# Mutating a helical minibinder against a sigma-70 factor

The target was a sigma-70 family RNA polymerase sigma factor from a Deltaproteobacteria bacterium, possibly a single domain of the protein. Its site was mostly helical and mixed hydrophobic side chains with charged and polar ones.

Target sequence: MRRERIVLDKTLRSLRKGRRDPAFREALEELHATCYRYLLQQLLPRLDQEAQVVVGEFFLDFLRRKRYLEIPREEEAARRWFFKEVAHFVLDRLRICAS

Starting minibinder, 77 residues: MSLVEEFEEAYRKQGELIIKYIEKREPEKTVAALQEFARIRKYAARKVKDPEAKRKLHKLSLKIMAKVLQALIDVYA

Modelled complex:
């Protein structure tokens, strides 16, 4: 738990620096693994067929639109931003209403 | 060819299609191909009952999505 947060903070920091950061690719891979685990555990339990595809769509958008440049500088804000973006993306794709 | 082998081939072919659309920078087709992969996986989950066969298909899907991620990084990052 605490180790996972430390890894995520480092990951988001590297991604925020952009593609010139030497750890950028490794950070993308780590974020992808984190995103997939988050979806399976928190948002899409028992829908692993959907989770992998939603993660793929998320990362297509994330990379194509360079969303990593929008990551907030402060660590807690960066984590909140990331999980909020993932949740919004999932709700838009699965049409889960606030009902 | 066994049922599992047919699904494995379908998974591989769909993965190749996703990667080709990534490489061609066709994001709308990439999304559609990803969604078709999800449909294929849902159908396989319904048809394949053997736990070992389910495990093989799951492992293959993870390998395919890892390749998809690498293609996304190669093209867009």
């Amino acid at each position: 738990m605490r180790r996972e947060r430390i890894v995520l903070d480092k990951t988001l920091r590297s991604l925020r620096k952009g593609r010139r950061d030497p750890a950028f690719r490794e950070a993308l891979e780590e974020l992808h693994a984190t995103c997939y685990r988050y979806l399976l555990q928190q948002l899409l339990p028992r829908l692993d067929q959907e989770a992998q595809v939603v993660v793929g769509e998320f990362f297509l958008d994330f990379l194509r639109r360079k969303r990593y440049l929008e990551i907030p500088r402060e660590e807690e804000a960066a984590r909140r931003w990331f999980f909020k973006e993932v949740a919004h993306f999932v709700l838009d794709r699965l049409r889960i209403c606030a009902s | 060819m066994s049922l599992v082998e047919e699904f494995e081939e379908a998974y591989r072919k769909q993965g190749e299609l996703i990667i080709k659309y990534i490489e061609k920078r066709e994001p709308e087709k990439t999304v559609a191909a990803l969604q078709e992969f999800a449909r294929i996986r849902k159908y396989a989950a319904r048809k394949v009952k053997d736990p070992e066969a389910k495990r093989k298909l799951h492992k293959l899907s993870l390998k395919i999505m890892a390749k998809v991620l690498q293609a996304l990084i190669d093209v867009y990052a």

The binder met the site with two helices. Helix 2 ran from target R64 and L60 past E57 and V53 to Q49 and E50. Helix 3 ran back from target Q52 and Y36, across H32, E29 and F59, toward R25, L28 and L63.

All structures and outcomes here were computed, and none was tested by experiment. Each variant was made from the best design so far, called the template, and compared with it. Mutations always refer to binder residues.

## Around target D48 to E57

The first variant combined Q35->R and A38->L in helix 2. Q35 had only grazed target V53 and E57, while A38 rested against V53. The pair gave a predicted gain and became the template. R35 formed a salt bridge with target E57, although it also came near the like charge of target R93. L38 reached beyond V53 to target Q49, E50 and C97. Charge pairing and fuller packing were both plausible benefits, but neither mutation was tried alone.

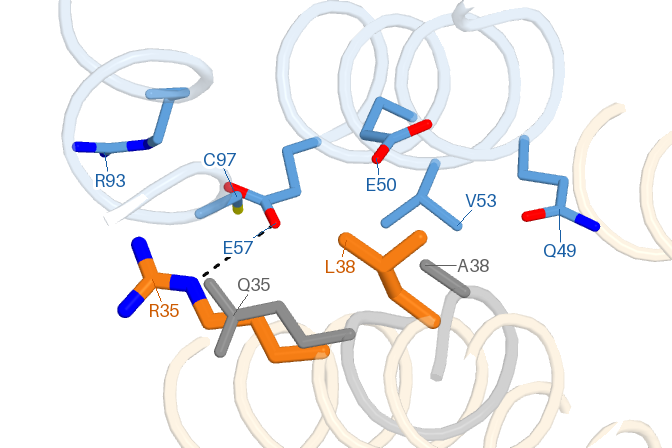
Q35->R and A38->L with target Q49, E50, V53, E57, R93 and C97, showing old side chains in gray, new ones in orange and target residues in blue. The close-ups each come from a single predicted structure, whose polar contacts are dashed; the text goes by what most predictions agree on, which may be fewer bonds.

H58->K replaced a helix 3 histidine that was hydrogen-bonded to target D48. The variant ranked far worse, even though K58 made a salt bridge with the same aspartate. An exposed ion pair on a flexible lysine may have been worth less than a hydrogen bond from a compact ring.

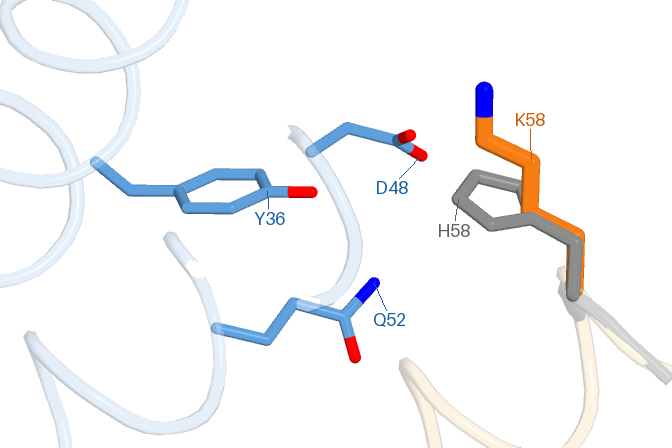
H58->K beside target Y36, D48 and Q52.

In helix 2, K42 lay against target E50, formed a salt bridge with it and hydrogen-bonded to the backbone of target C97. With K42->P, the modelled interface deteriorated sharply. Proline made no stable target contact. Nearby, binder L38 lost target Q49, and binder R41 exchanged its hydrogen bonds to Q49 and Q52 for a salt bridge with E50. Proline removed the charge and, lacking a backbone NH, probably disturbed the helix too.

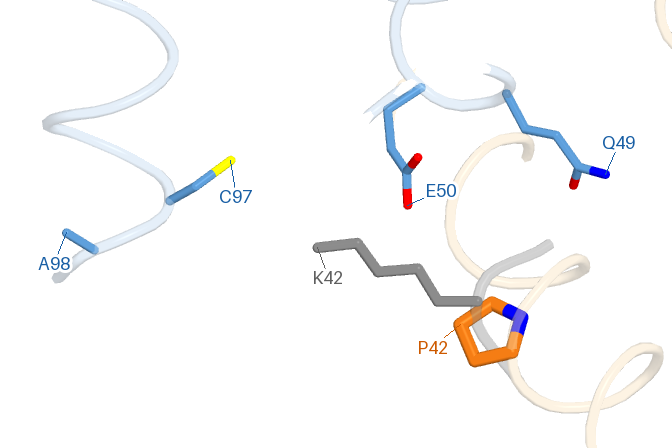
K42->P with target Q49, E50, C97 and A98.

L34->I changed the branching of a helix 2 side chain that leaned on target E57. The predicted loss was large, and the binder could no longer be placed reliably on the target. Isoleucine branches next to the backbone and suits helices less well than leucine, which may have mattered, but there were no dependable contacts to inspect.

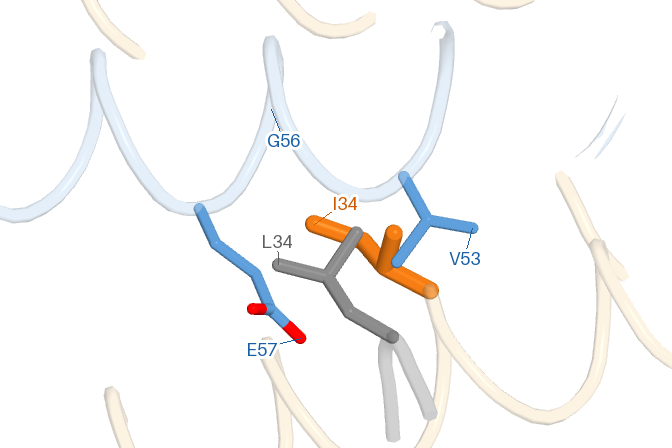
L34->I near target V53, G56 and E57.

One turn along, L38->I made the same exchange at the leucine touching target Q49, E50, V53 and C97. It was predicted to be very harmful. I38 kept E50 and V53 but lost Q49 and C97, while binder L34 picked up V53. This suggested that leucine's shape, more than its bulk alone, let it span the patch.

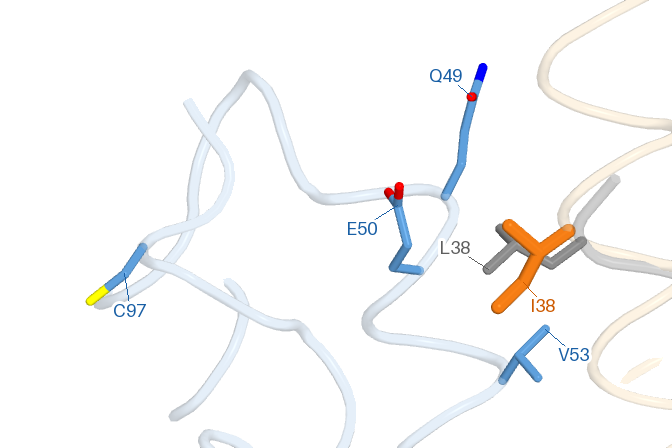
L38->I among target Q49, E50, V53 and C97.

## Target R25 and the surface around L60

Q70->S shortened a helix 3 residue that hydrogen-bonded to target R25 and E29. The modelled interface improved, and S70 joined R35 and L38 in the template. Serine kept only the bond to R25, so the contacts did not readily explain the gain. A short side chain might have made that bond with less crowding or less loss of flexibility.

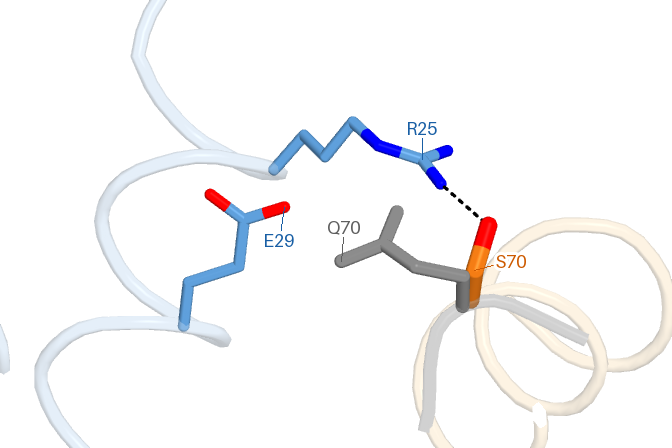
Q70->S facing target R25 and E29.

L34->I was then tried on the template carrying S70, where L34 still lay against target E57. It ranked far worse and again left the binder's position uncertain. The preference for leucine evidently persisted despite the change on the other helix.

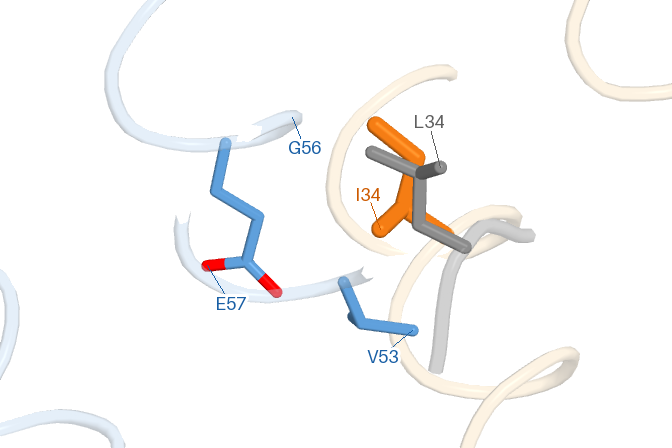
L34->I shown with target V53, G56 and E57.

A77->D added a charged side chain at the binder's C terminus, where alanine touched target F24 and made a backbone hydrogen bond to target R19. The result was a large predicted loss. The backbone bond survived, but the F24 contact disappeared, and binder R35 no longer lay against target E57. A carboxylate was probably a poor substitute for a methyl group beside an aromatic ring.

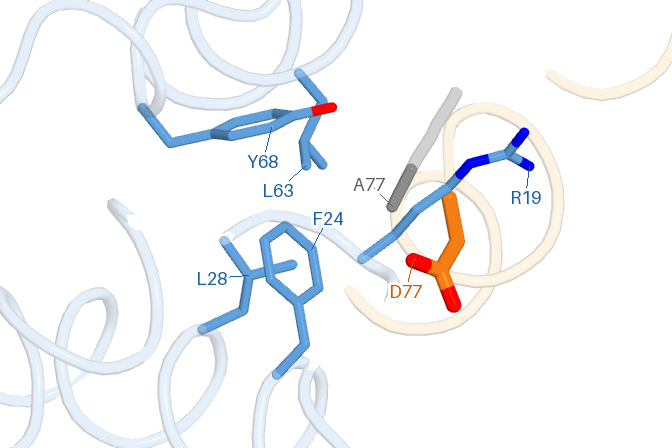
A77->D with target R19, F24, L28, L63 and Y68.

The next variant paired R35->K in helix 2 with L72->F in helix 3. R35 had lain along target E57 in a salt bridge, close to target R93, and L72 had sat against target F59 and L60. Together the mutations were predicted to be very harmful, and no trustworthy arrangement of the complex emerged. Lysine's shorter reach or phenylalanine's larger ring could have been responsible, but their effects could not be separated.

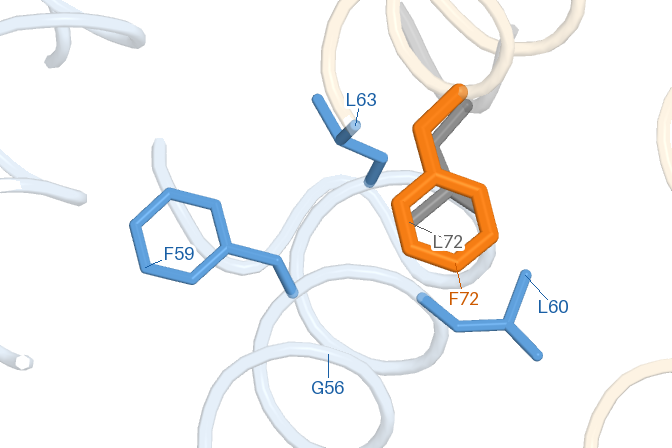
L72->F beside target G56, F59, L60 and L63.

T30->H introduced a ring early in helix 2, where threonine contacted target L60. The modelled interface deteriorated markedly. H30 still touched L60, but binder P27 lost target L60 and R64, and binder L34 lost E57. Meanwhile, binder V31 gained target E57, and binder R35 gained V53 and a salt bridge with E50. The larger side chain seemed to have shifted how the helix sat, without the new contacts compensating.

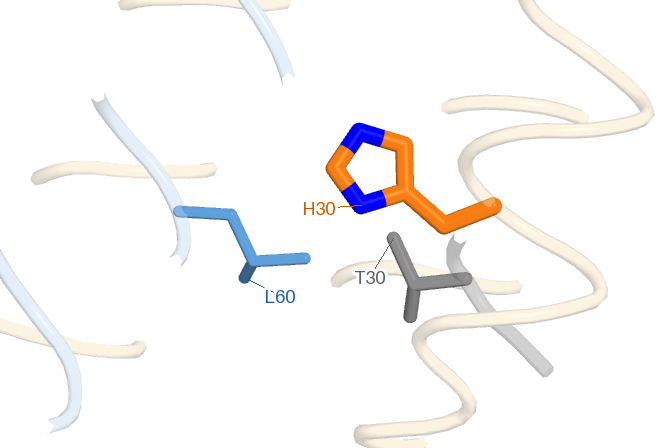
T30->H next to target L60.

L34->I was also combined with I73->L, changing the helix 2 contact with target E57 and a helix 3 contact with target R25 and L28. This variant ranked far worse, with no reliable placement of the binder. Because L34->I had done the same alone, the result said little about leucine at position 73.

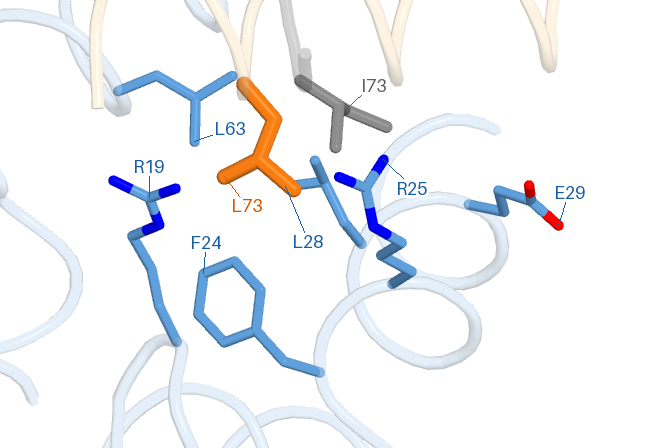
I73->L among target R19, F24, R25, L28, E29 and L63.

L69->R put a positive charge in helix 3 where leucine lay across target E29 and H32. A large predicted loss followed. R69 formed a salt bridge with E29 and touched H32 and F59, and binder I73 gained target E29 and F59, but binder S70 lost its hydrogen bond to target R25. The new ion pair may not have repaid that loss and the cost of partly burying a charge.

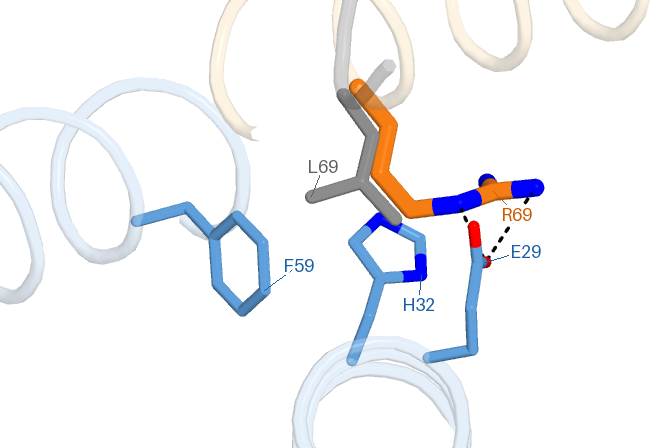
L69->R against target E29, H32 and F59.

V31->A trimmed a helix 2 residue that made only glancing contact with target E57 and L60. It was predicted to be strongly harmful. Alanine skimmed the same residues, so the contacts offered no explanation. A marginal contact had been a poor guide to whether the position could be changed.

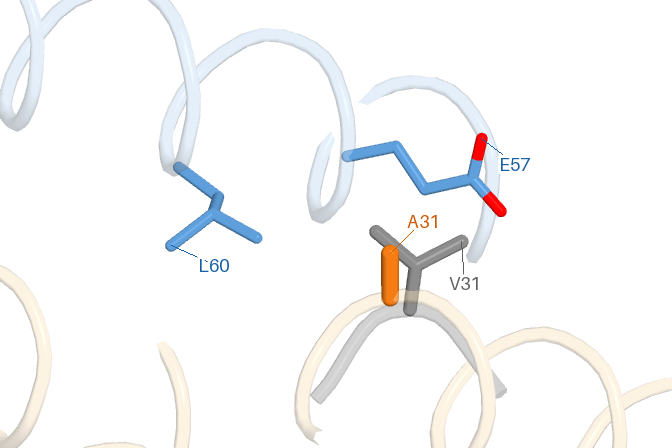
V31->A near target E57 and L60.

## The flanks at target R64, F24 and Q49

Near the end of helix 3, Y76->H replaced a tyrosine that covered target L60, L63 and R64. The modelled interface deteriorated severely, and the binder's orientation became uncertain. The smaller, more polar histidine probably could not replace a broad aromatic surface over the leucines and the arginine's long side chain.

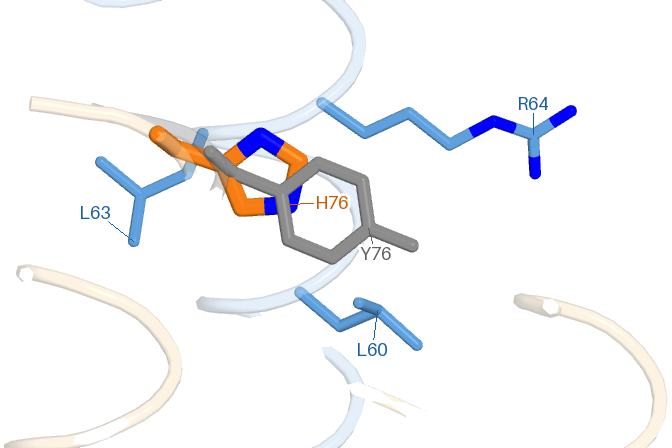
Y76->H with target L60, L63 and R64.

P27->E placed an acid near the start of helix 2, where proline touched target L60 and R64. The variant ranked far worse. E27 stayed against R64 and formed a salt bridge with it, but lost L60. Proline often suits the first turn of a helix, and its rigidity and nonpolar contact may have outweighed an exposed charge pair.

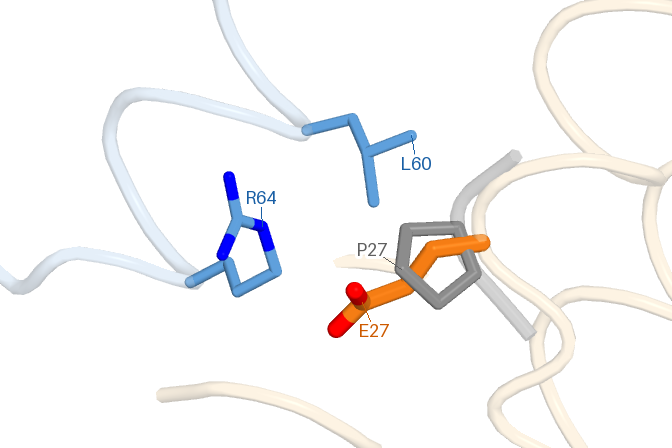
P27->E beside target L60 and R64.

A77->L enlarged the terminal alanine, which contacted target F24 and bonded through its backbone to target R19. This brought a large predicted loss. L77 kept those interactions and also leaned on R19. Elsewhere, binder P27 lost target L60, and binder R35 traded close packing with target E57 for I96. Since aspartate had also ranked poorly here, small size appeared to matter, perhaps because larger side chains altered the binder's seating.

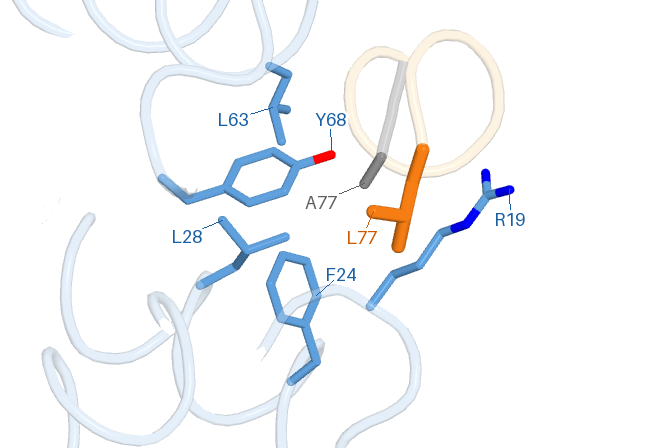
A77->L among target R19, F24, L28, L63 and Y68.

I73->V removed one carbon from the helix 3 side chain resting on target R25 and L28. The mutation was predicted to be very harmful, although valine touched the same residues. Looser packing was a possible cause, but the contacts themselves did not show one.

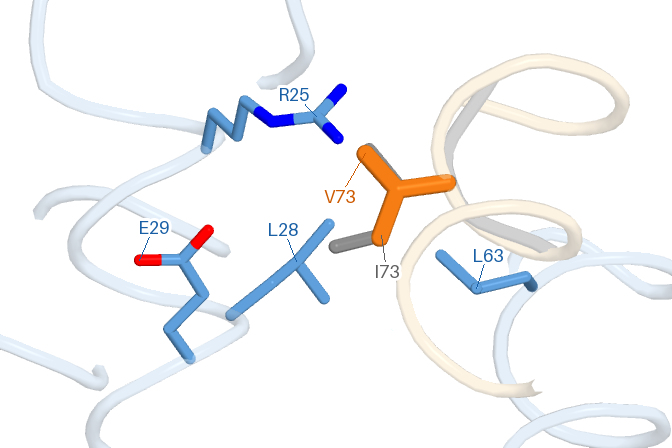
I73->V with target R25, L28, E29 and L63.

R41->L replaced a helix 2 arginine that lay against target Q49 and Q52, hydrogen-bonding to the Q49 backbone and to Q52. The variant ranked better and became the template. L41 kept only a packing contact with Q49. Binder L34 gained target V53, and binder R35 lay less closely against E57 while keeping its salt bridge. The arginine's hydrogen bonds may have been worth less than the cost of ordering its long, charged side chain and removing water from it.

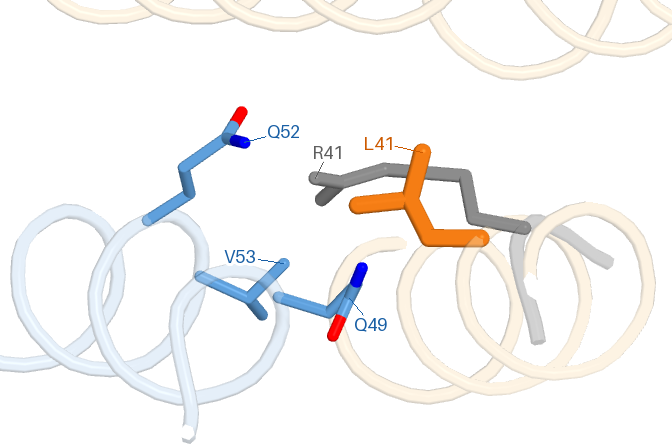
R41->L beside target Q49, Q52 and V53.

## The interface as a whole

The best design carried Q35->R, A38->L, R41->L and Q70->S. It ranked far better than the starting binder, and its interface was predicted with confidence.

Final sequence: MSLVEEFEEAYRKQGELIIKYIEKREPEKTVAALREFLRILKYAARKVKDPEAKRKLHKLSLKIMAKVLSALIDVYA

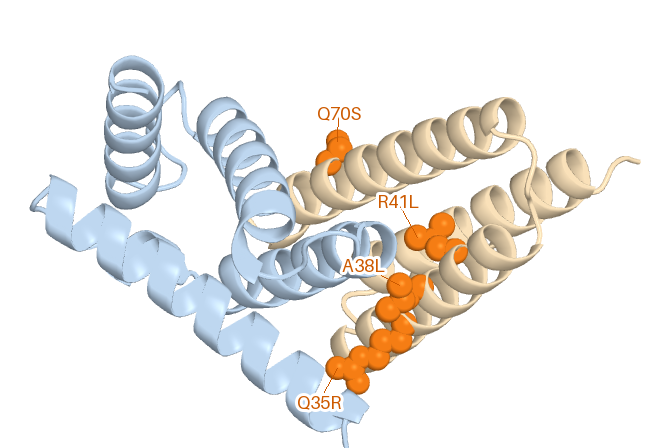
The whole final complex, with the target in pale blue, the binder in pale orange and the side chains that differ from the start as orange spheres.

On binder helix 2, the predictions favored leucines at 34, 38 and 41, lying along target E57, V53, E50 and Q49. Much of that stretch was polar, but glutamate and glutamine also offer methylene groups to a nonpolar partner. Binder R35 and K42 flanked the leucines and paired with target E57 and E50, although the contribution of R35 was never isolated. Toward target L60 and R64, binder P27, T30 and V31 each ranked above the one replacement tried.

On helix 3, the predictions favored a closely fitted hydrophobic face: binder L69 over target E29, H32 and F59, I73 against R25 and L28, and the large aromatic Y76 across L60, L63 and R64. Binder L72 covered target F59 and L60, but was only changed as part of a pair. Around this face, the preferred binder residues were histidine at 58 for target D48, a short serine at 70 for R25, and a small alanine at 77. Binder S61, L62 and M65 met target Q52, and binder D74 paired with R25, but these were never varied.

The predictions disfavored isoleucine at binder positions 34 and 38, proline at 42, larger residues at 30 and 77, and smaller ones at 31, 73 and 76. They also disfavored giving up the existing side chains at 27, 58 and 69 for a salt bridge. Across this site, they appeared to favor side-chain fit over additional polar bonds.